The target is an acyl carrier protein from Actinomycetes, or possibly one domain of it. Proteins of this family hold growing acyl chains and present them to biosynthetic enzymes.

Target sequence: MSPSPVVRTDAAGIADWLHGRIAAFADLAPDSFTDEARFTDLGFTSVYALVLCGEIEDTFGIEVEPNMIWDYPTVRELAAALAELP

The binder is a nanobody of 125 residues, numbered sequentially along the chain rather than by an antibody scheme.

Starting sequence: EVQLQASGGGFVQPGGSLRLSCAASGYTEGISLIGWFRQAPGKEREFVSAIRTGGRTRTYYADSVKGRFTISRDNSKNTVYLQMNSLRAEDTATYYCAPITAESARGGGLDLDYWGQGTQVTVSS

Co-folded model of the target and the binder:
Amino acid sequence: MSPSPVVRTDAAGIADWLHGRIAAFADLAPDSFTDEARFTDLGFTSVYALVLCGEIEDTFGIEVEPNMIWDYPTVRELAAALAELP
Amino acid sequence: EVQLQASGGGFVQPGGSLRLSCAASGYTEGISLIGWFRQAPGKEREFVSAIRTGGRTRTYYADSVKGRFTISRDNSKNTVYLQMNSLRAEDTATYYCAPITAESARGGGLDLDYWGQGTQVTVSS
Repeated sequence: MSPSPVVRTDAAGIADWLHGRIAAFADLAPDSFTDEARFTDLGFTSVYALVLCGEIEDTFGIEVEPNMIWDYPTVRELAAALAELP
Repeated sequence: EVQLQASGGGFVQPGGSLRLSCAASGYTEGISLIGWFRQAPGKEREFVSAIRTGGRTRTYYADSVKGRFTISRDNSKNTVYLQMNSLRAEDTATYYCAPITAESARGGGLDLDYWGQGTQVTVSS
């Protein structure tokens, strides 16, 4: 058994990961929304933004502020922003 | 199953300080975030601060409190603290602490019965 899954750290890989996490949270089929959909239209709460920050930090080893979720309020924008972090 | 009890509120003048405590009982596995929230009369509940636990400690702050509030945890006492400095009238609220999980996030908000009673902070001259 593997200690953790392999996740790509470029913008496309982060976007794929985010899309899947958000689909699971919102109980949506992965093909029912695009990476251009705004998080508030997908039912995001401020509490889930905190959970997502934790998942991002655990998966990618980077620090994420909750305001970043709202400053980049789509999967595409957030993934691009996360790919720019050190 | 886990119960968190917030305490330490009080009356304070603008510019003053208070330290809130969030003591856990029954606290165990599956909870990686503990958060502070506040609610003023007639307003929606808002996030204040949170702390991650486990192998890597990380803190989060709402912009409105960043630089003024500090969250910390004493794992040996199962207690989370919120040090509130440079308090302002707009910080007046009932403060609650709660575990933050994917399950609690899916509710669209947090149920006050789940959080228990809060602690009142009143900042007034």

The site is largely helical, with a hydrophobic patch (F25, V47, Y48, L50 and V51) beside an acidic one (E57 and D58, followed by E63 and E65 in a loop). At the outset, the binder's framework residues F37, F47 and Y60 and its CDR3 residues A105 and R106 rest on the hydrophobic patch, while R52 and R58 in CDR2 face the acids.

All structures and effects here come from computation, and none has been confirmed by experiment. Substitutions are always in the binder, and each candidate is made from and compared with the parent, the best design so far.

The first candidate, R52K/G108L/L110S, appears in the model to be no better or worse at binding the target. Binder R52 forms salt bridges with target E57 and D58, whereas lysine, with its smaller charged group, keeps only D58. In CDR3, neither L108 nor S110 finds a lasting contact. The starting design remains the parent.

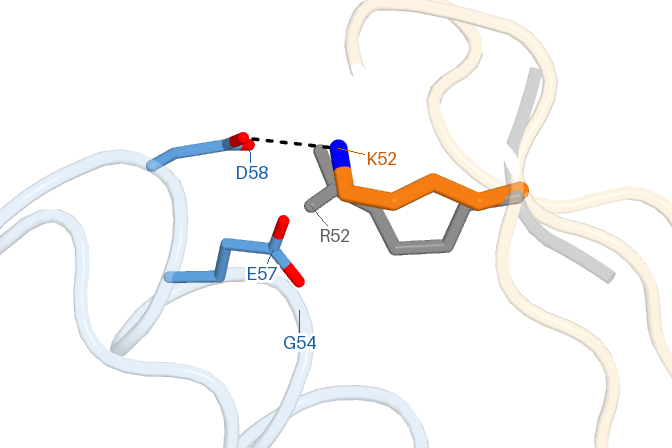
R52K beside target G54, E57 and D58, with the old side chain in gray, the new one in orange and target residues in blue. The close-ups each come from a single predicted structure, whose polar contacts are dashed; the description keeps to bonds found in a majority of the models.

Relative to the parent, R52K/L110F leaves the predicted association essentially unaltered. The lysine again pairs only with target D58. Phenylalanine at binder position 110 reaches target V47, which the leucine does not, but the combination brings no net gain.

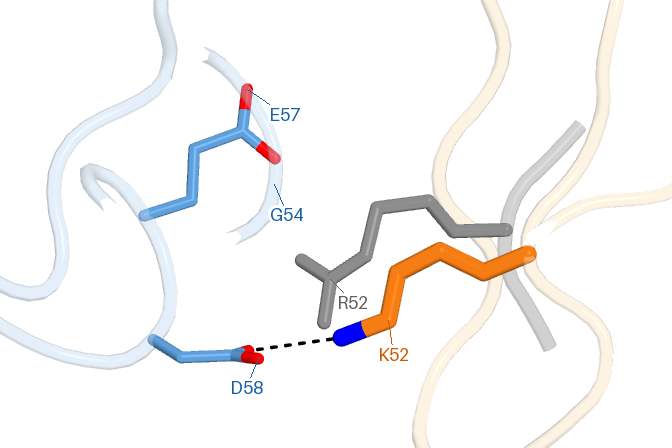
R52K with target G54, E57 and D58.

The R58E/T101P/L110F variant is predicted to bind less strongly than the parent, and the model cannot place it reliably. In the parent, binder R58 pairs with target E57, E63 and E65 and hydrogen bonds to the backbone of V64. A glutamate among these acids would probably be repelled, although the proline may also disturb CDR3.

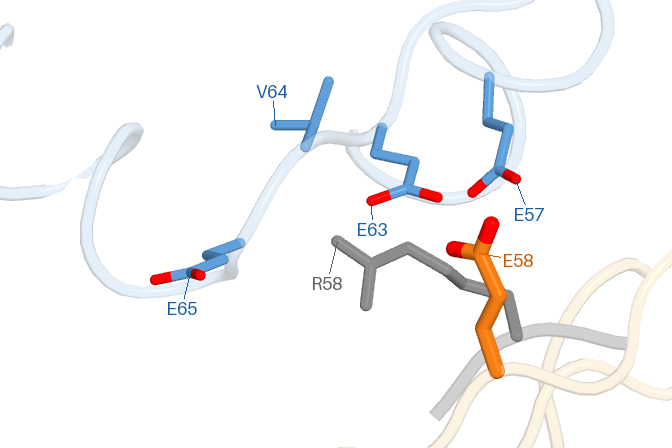
R58E with target E57, E63, V64 and E65.

In the model, L33E/R58F/I100S makes a poorer binder, again with no trustworthy placement. Phenylalanine cannot reproduce the salt bridges of binder R58. The other substitutions put polar groups where binder L33 and I100 brush target L50 and V51, so both patches may suffer.

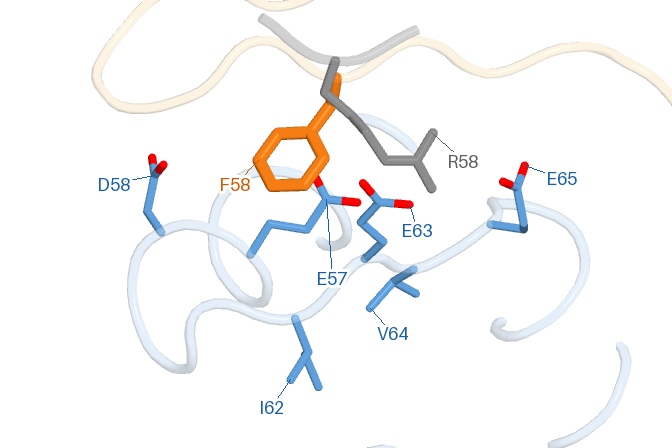
R58F, laid onto the parent's pose, with target E57, D58 and I62 to E65.

With E29D/T53I, the computed association stays about level. Neither binder position, one in CDR1 and one in CDR2, holds a contact with the target before or after, which probably explains the indifference.

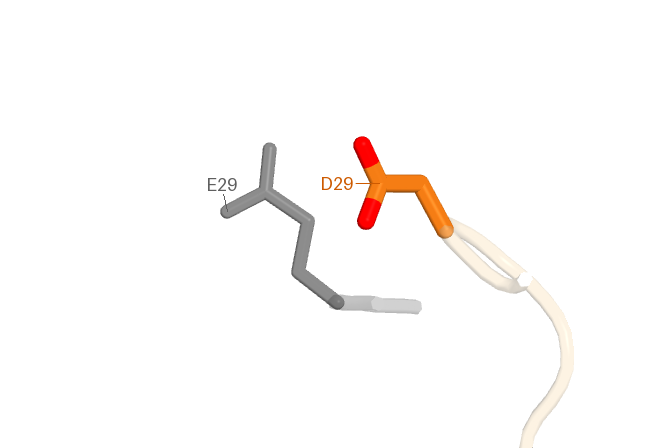
E29D, with no target residue near enough to be drawn.

The L33E/I100V/G108S candidate is expected to bind about as strongly as the parent. Binder E33 only grazes target L50, V100 only grazes V47 and V51, and S108 gives up the glycine's faint contact with T45. Nearby contacts shift: binder R56 gains a salt bridge with target E65, R58 loses its backbone hydrogen bond, and R106 moves from target F25 to Y48. Since L33E is tolerated here, it is unlikely to be the sole cause of the loss with L33E/R58F/I100S.

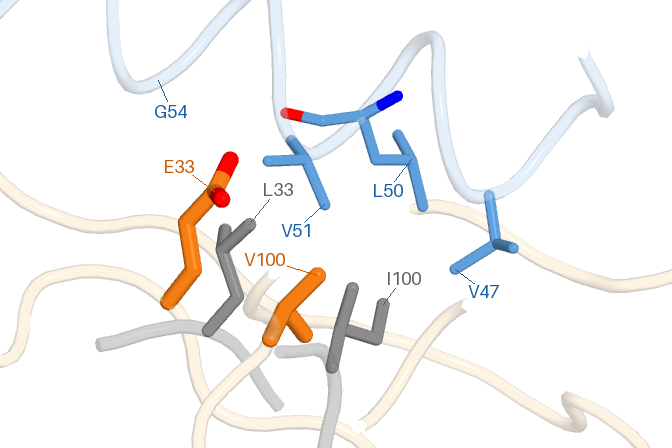
I100V and L33E with target V47, L50, V51 and G54.

L33G/R56F/R58K appears to leave modelled binding no better or worse. Binder K58 keeps the salt bridge with target E63 and the hydrogen bond to V64, though not the bridges with E57 and E65. Binder F56 lies against target E57 and E63, which R56 only skims, while G33 stays marginal. Lysine can thus serve at position 58 in this company, perhaps because the positive charge survives.

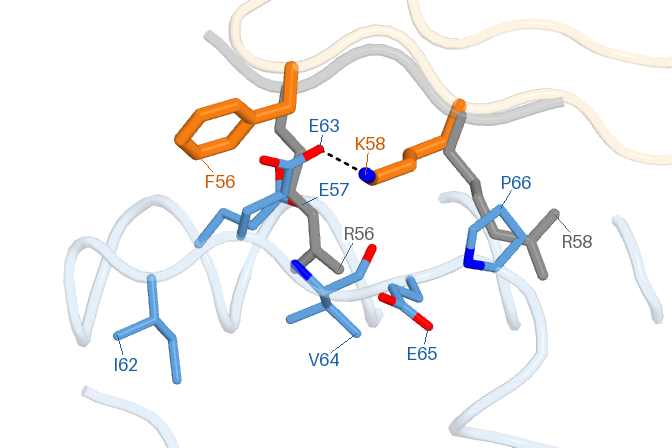
R58K and R56F with target E57 and I62 to P66, the parent laid onto the new pose.

R56A/R58L/A105K weakens the predicted association and leaves the binding pose uncertain. It strips two positive charges from the part of CDR2 that faces the target's acidic loop. It also puts a long, charged side chain where binder A105 fits against target V47 and Y48. Either change could be costly.

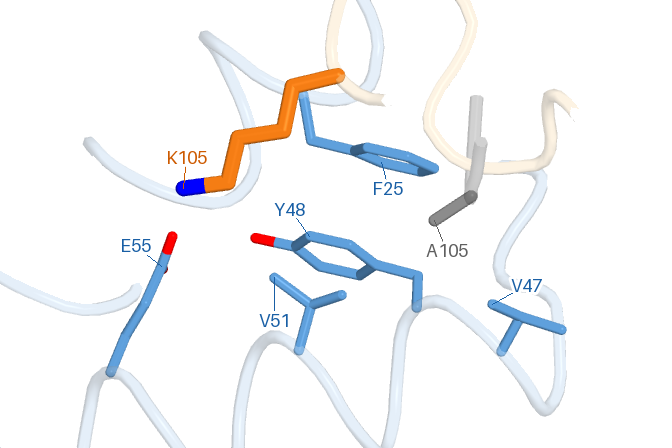
A105K, laid onto the parent's pose, with target F25, V47, Y48, V51 and E55.

The model suggests that R52N/R56M/R58N binds less strongly than the parent, and it finds no dependable pose. Three CDR2 arginines become neutral together. Asparagine can donate hydrogen bonds, but it lacks the reach and charge that presumably suit the target's carboxylates.

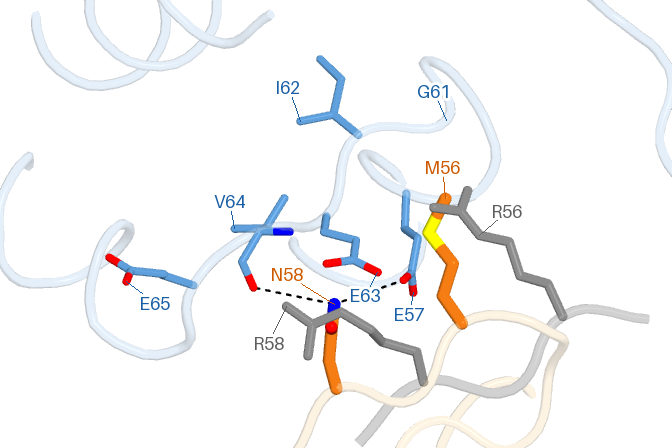
R58N and R56M with target E57 and G61 to E65.

T101S/R106W seems, by prediction, to leave the binder about as good as before. Binder T101 lightly touches target V51 in the parent, and R106 lies against F25. Tryptophan might suit that aromatic neighbor, but the variant's placement is too uncertain to show this, so the tie deserves caution.

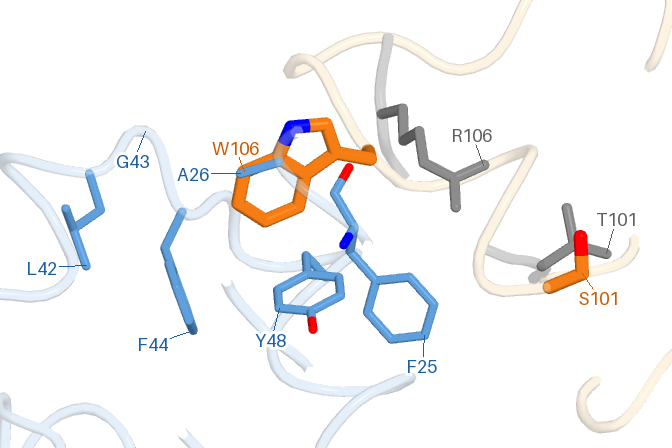
R106W and T101S with target F25, A26, L42, G43, F44 and Y48.

Relative to the parent, L33R/I100L strengthens the computed association. Binder L33 only skirts target L50 and V51, whereas R33 runs across G54 and forms salt bridges with E57 and D58. A glycine in a helix leaves room for a long side chain to pass close by. Meanwhile, leucine at binder position 100 settles onto target L50 and V51, which isoleucine hardly reaches. Both substitutions plausibly help, and this candidate becomes the parent.

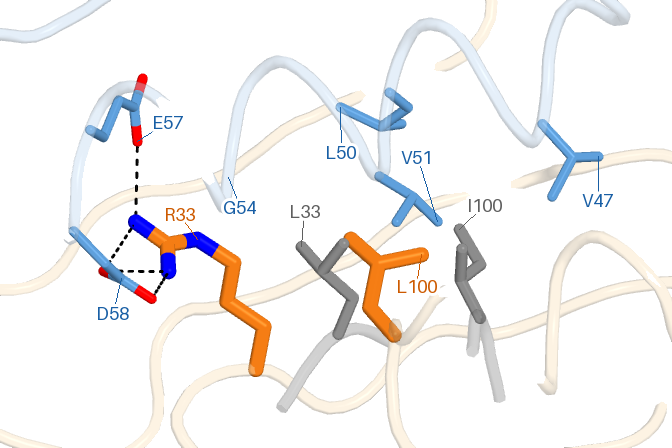
L33R and I100L with target V47, L50, V51, G54, E57 and D58.

The R33H/L100F variant is expected to bind less strongly than this new parent, and its pose is unresolved. Histidine is shorter than arginine and mostly neutral, making it a poor partner for target E57 and D58. Phenylalanine remains hydrophobic but may be too bulky for the space beside target L50 and V51.

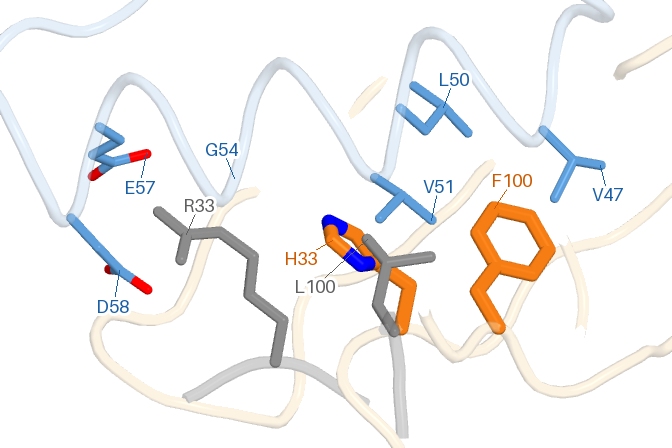
L100F and R33H with target V47, L50, V51, G54, E57 and D58.

R52N/R58I/A105D leaves the binder worse in the model, with no reliable placement. Binder R52 has only a slight contact with target E57 in this parent, so it may matter least. More probable causes are the removal of the R58 salt bridges and the arrival of a carboxylate where A105 meets target F25, V47 and Y48.

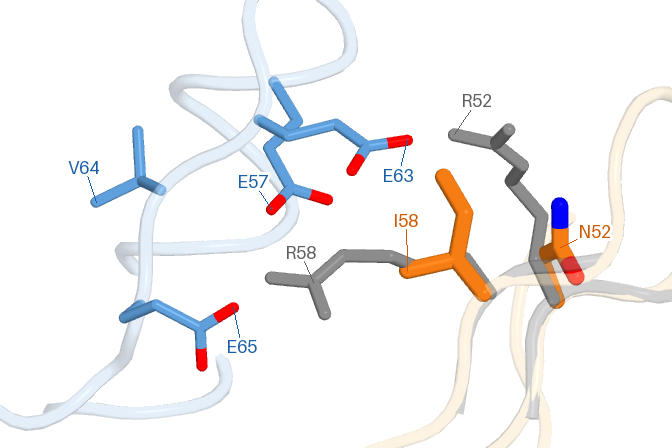
R58I and R52N, laid onto the parent's pose, with target E57, E63, V64 and E65.

S32K/L110G does not appreciably alter the predicted association. Binder S32 hydrogen bonds to target D58, and the lysine only approaches it, while position 110 stays out of contact. A positive charge near an acid does not guarantee a salt bridge.

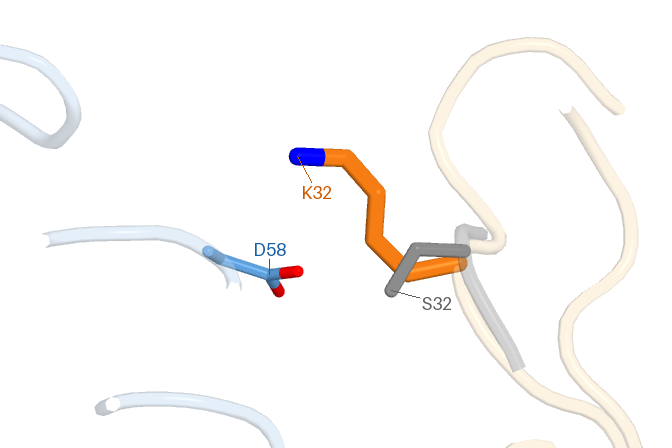
S32K beside target D58.

R33L/T101D is predicted to bind less strongly than the parent and cannot be positioned with confidence. Restoring leucine at binder position 33 removes the charge that pairs with target E57 and D58. The aspartate also brings a negative charge near hydrophobic target V51, so the reversion may not account for the whole loss.

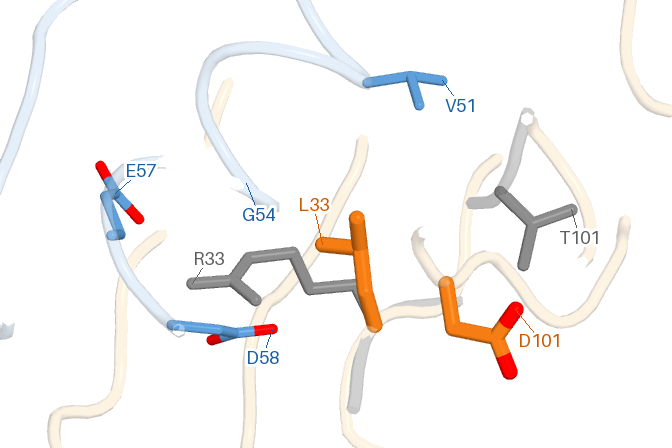
R33L and T101D, laid onto the parent's pose, with target V51, G54, E57 and D58.

In the model, S32K/L112D appears to make a better binder. K32 again just brushes target D58, and CDR3 position 112 has no steady contact as either residue. Elsewhere, binder R52 gains a salt bridge with target E63, while F37 loses target V47 and Y60 loses its hydrogen bond to E57. The earlier tie with S32K/L110G hints that L112D matters, but the contacts offer no clear explanation. Both substitutions pass into the new parent.

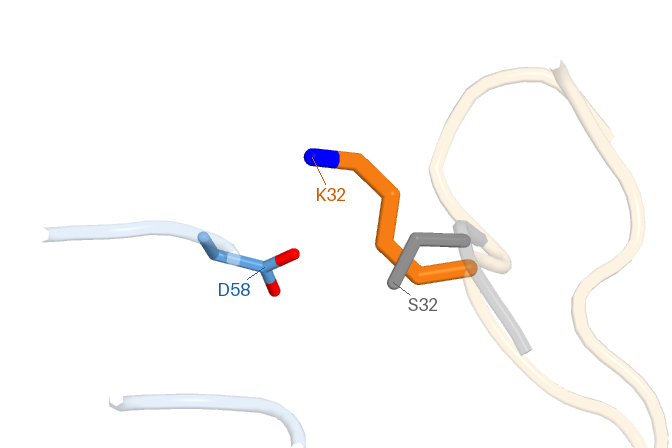
S32K with target D58.

Against this parent, R33K/R52K weakens the computed association even though both charges are conserved. Binder K33 loses the salt bridges with target E57 and D58 and only skims L50 and G54. K52 keeps target E57 but loses E63. Because R52K is tolerated in earlier candidates, position 33 is the likelier cause, perhaps because it needs the reach and broad guanidinium group of arginine.

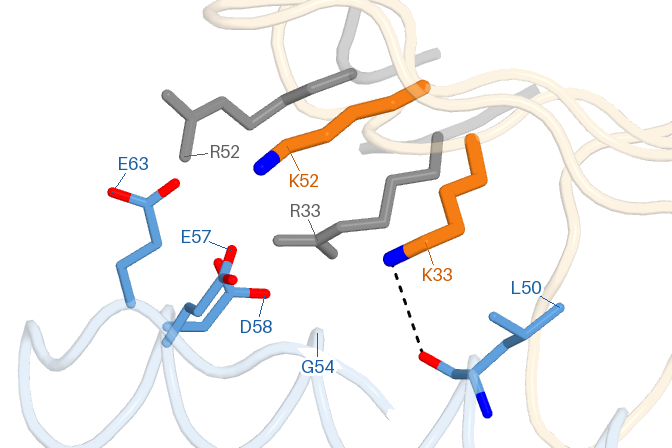
R33K and R52K with target L50, G54, E57, D58 and E63.

The G54R/G107R/G108L variant is predicted to bind far more strongly than the parent. Binder L108 now rests on target V47, where the glycine makes no lasting contact. Binder A105 shifts from target V47 to F25, and R106 loses a hydrogen bond to the F25 backbone. Neither new arginine holds a contact, although both could help through longer-range attraction to this acidic target, and replacing glycines may restrain the loops. G108L brings neither a contact nor a gain in the first candidate, so its value may depend on its surroundings. All three substitutions are kept.

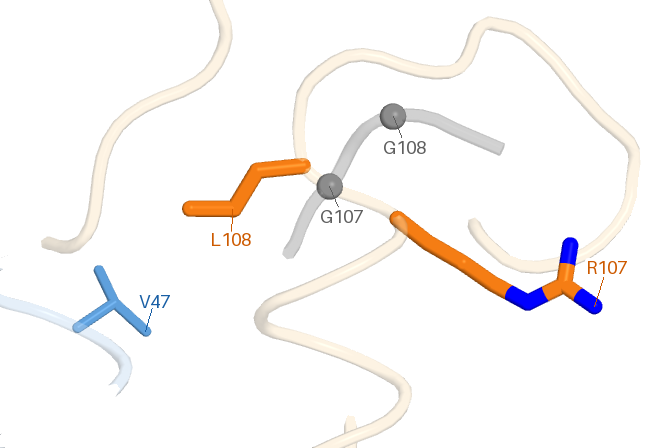
G108L and G107R with target V47, the parent laid onto the new pose.

This candidate is the best overall, carrying S32K/L33R/G54R/I100L/G107R/G108L/L112D. Its predicted binding is far better than that of the starting design, and its interface is modelled with moderate confidence.

Final sequence: EVQLQASGGGFVQPGGSLRLSCAASGYTEGIKRIGWFRQAPGKEREFVSAIRTRGRTRTYYADSVKGRFTISRDNSKNTVYLQMNSLRAEDTATYYCAPLTAESARRLGLDDDYWGQGTQVTVSS

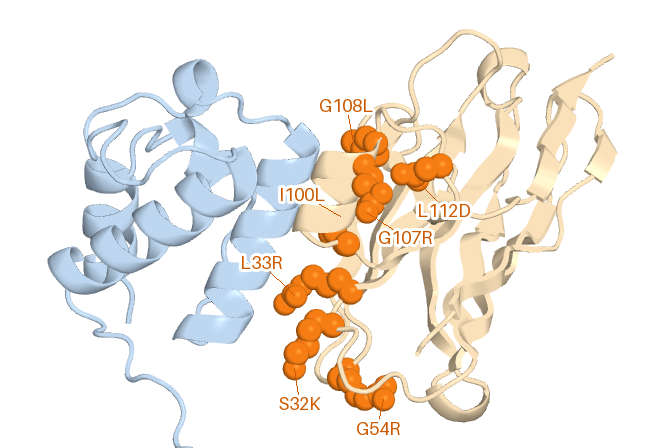
The whole final complex, with the target in pale blue, the binder in pale orange and side chains that differ from the start as orange spheres.

The predictions favor a binder that meets the target's acidic patch with long, positive side chains. Arginine is preferred at binder position 33, where it crosses target G54 to reach E57 and D58. Position 58, facing target E57, E63 and E65, appears to need a positive charge: lysine is tolerated, but every candidate with a neutral or acidic residue there fares worse, always alongside other substitutions. Binder R52 and R56 add further salt bridges and seem more replaceable.

On the hydrophobic patch, the predictions favor moderately sized nonpolar side chains, with binder L100 on target V51, L108 on V47 and a small A105 against F25 and Y48. Binder R106 also lies on target F25, and framework residues F47 and Y60 cover target L50. The changes to avoid, judging from the combinations tried, are loss of the positive charge at 58, replacement of R33 once it is engaged, a charge at 105, proline or aspartate at 101, and possibly serine or a bulky aromatic residue at 100.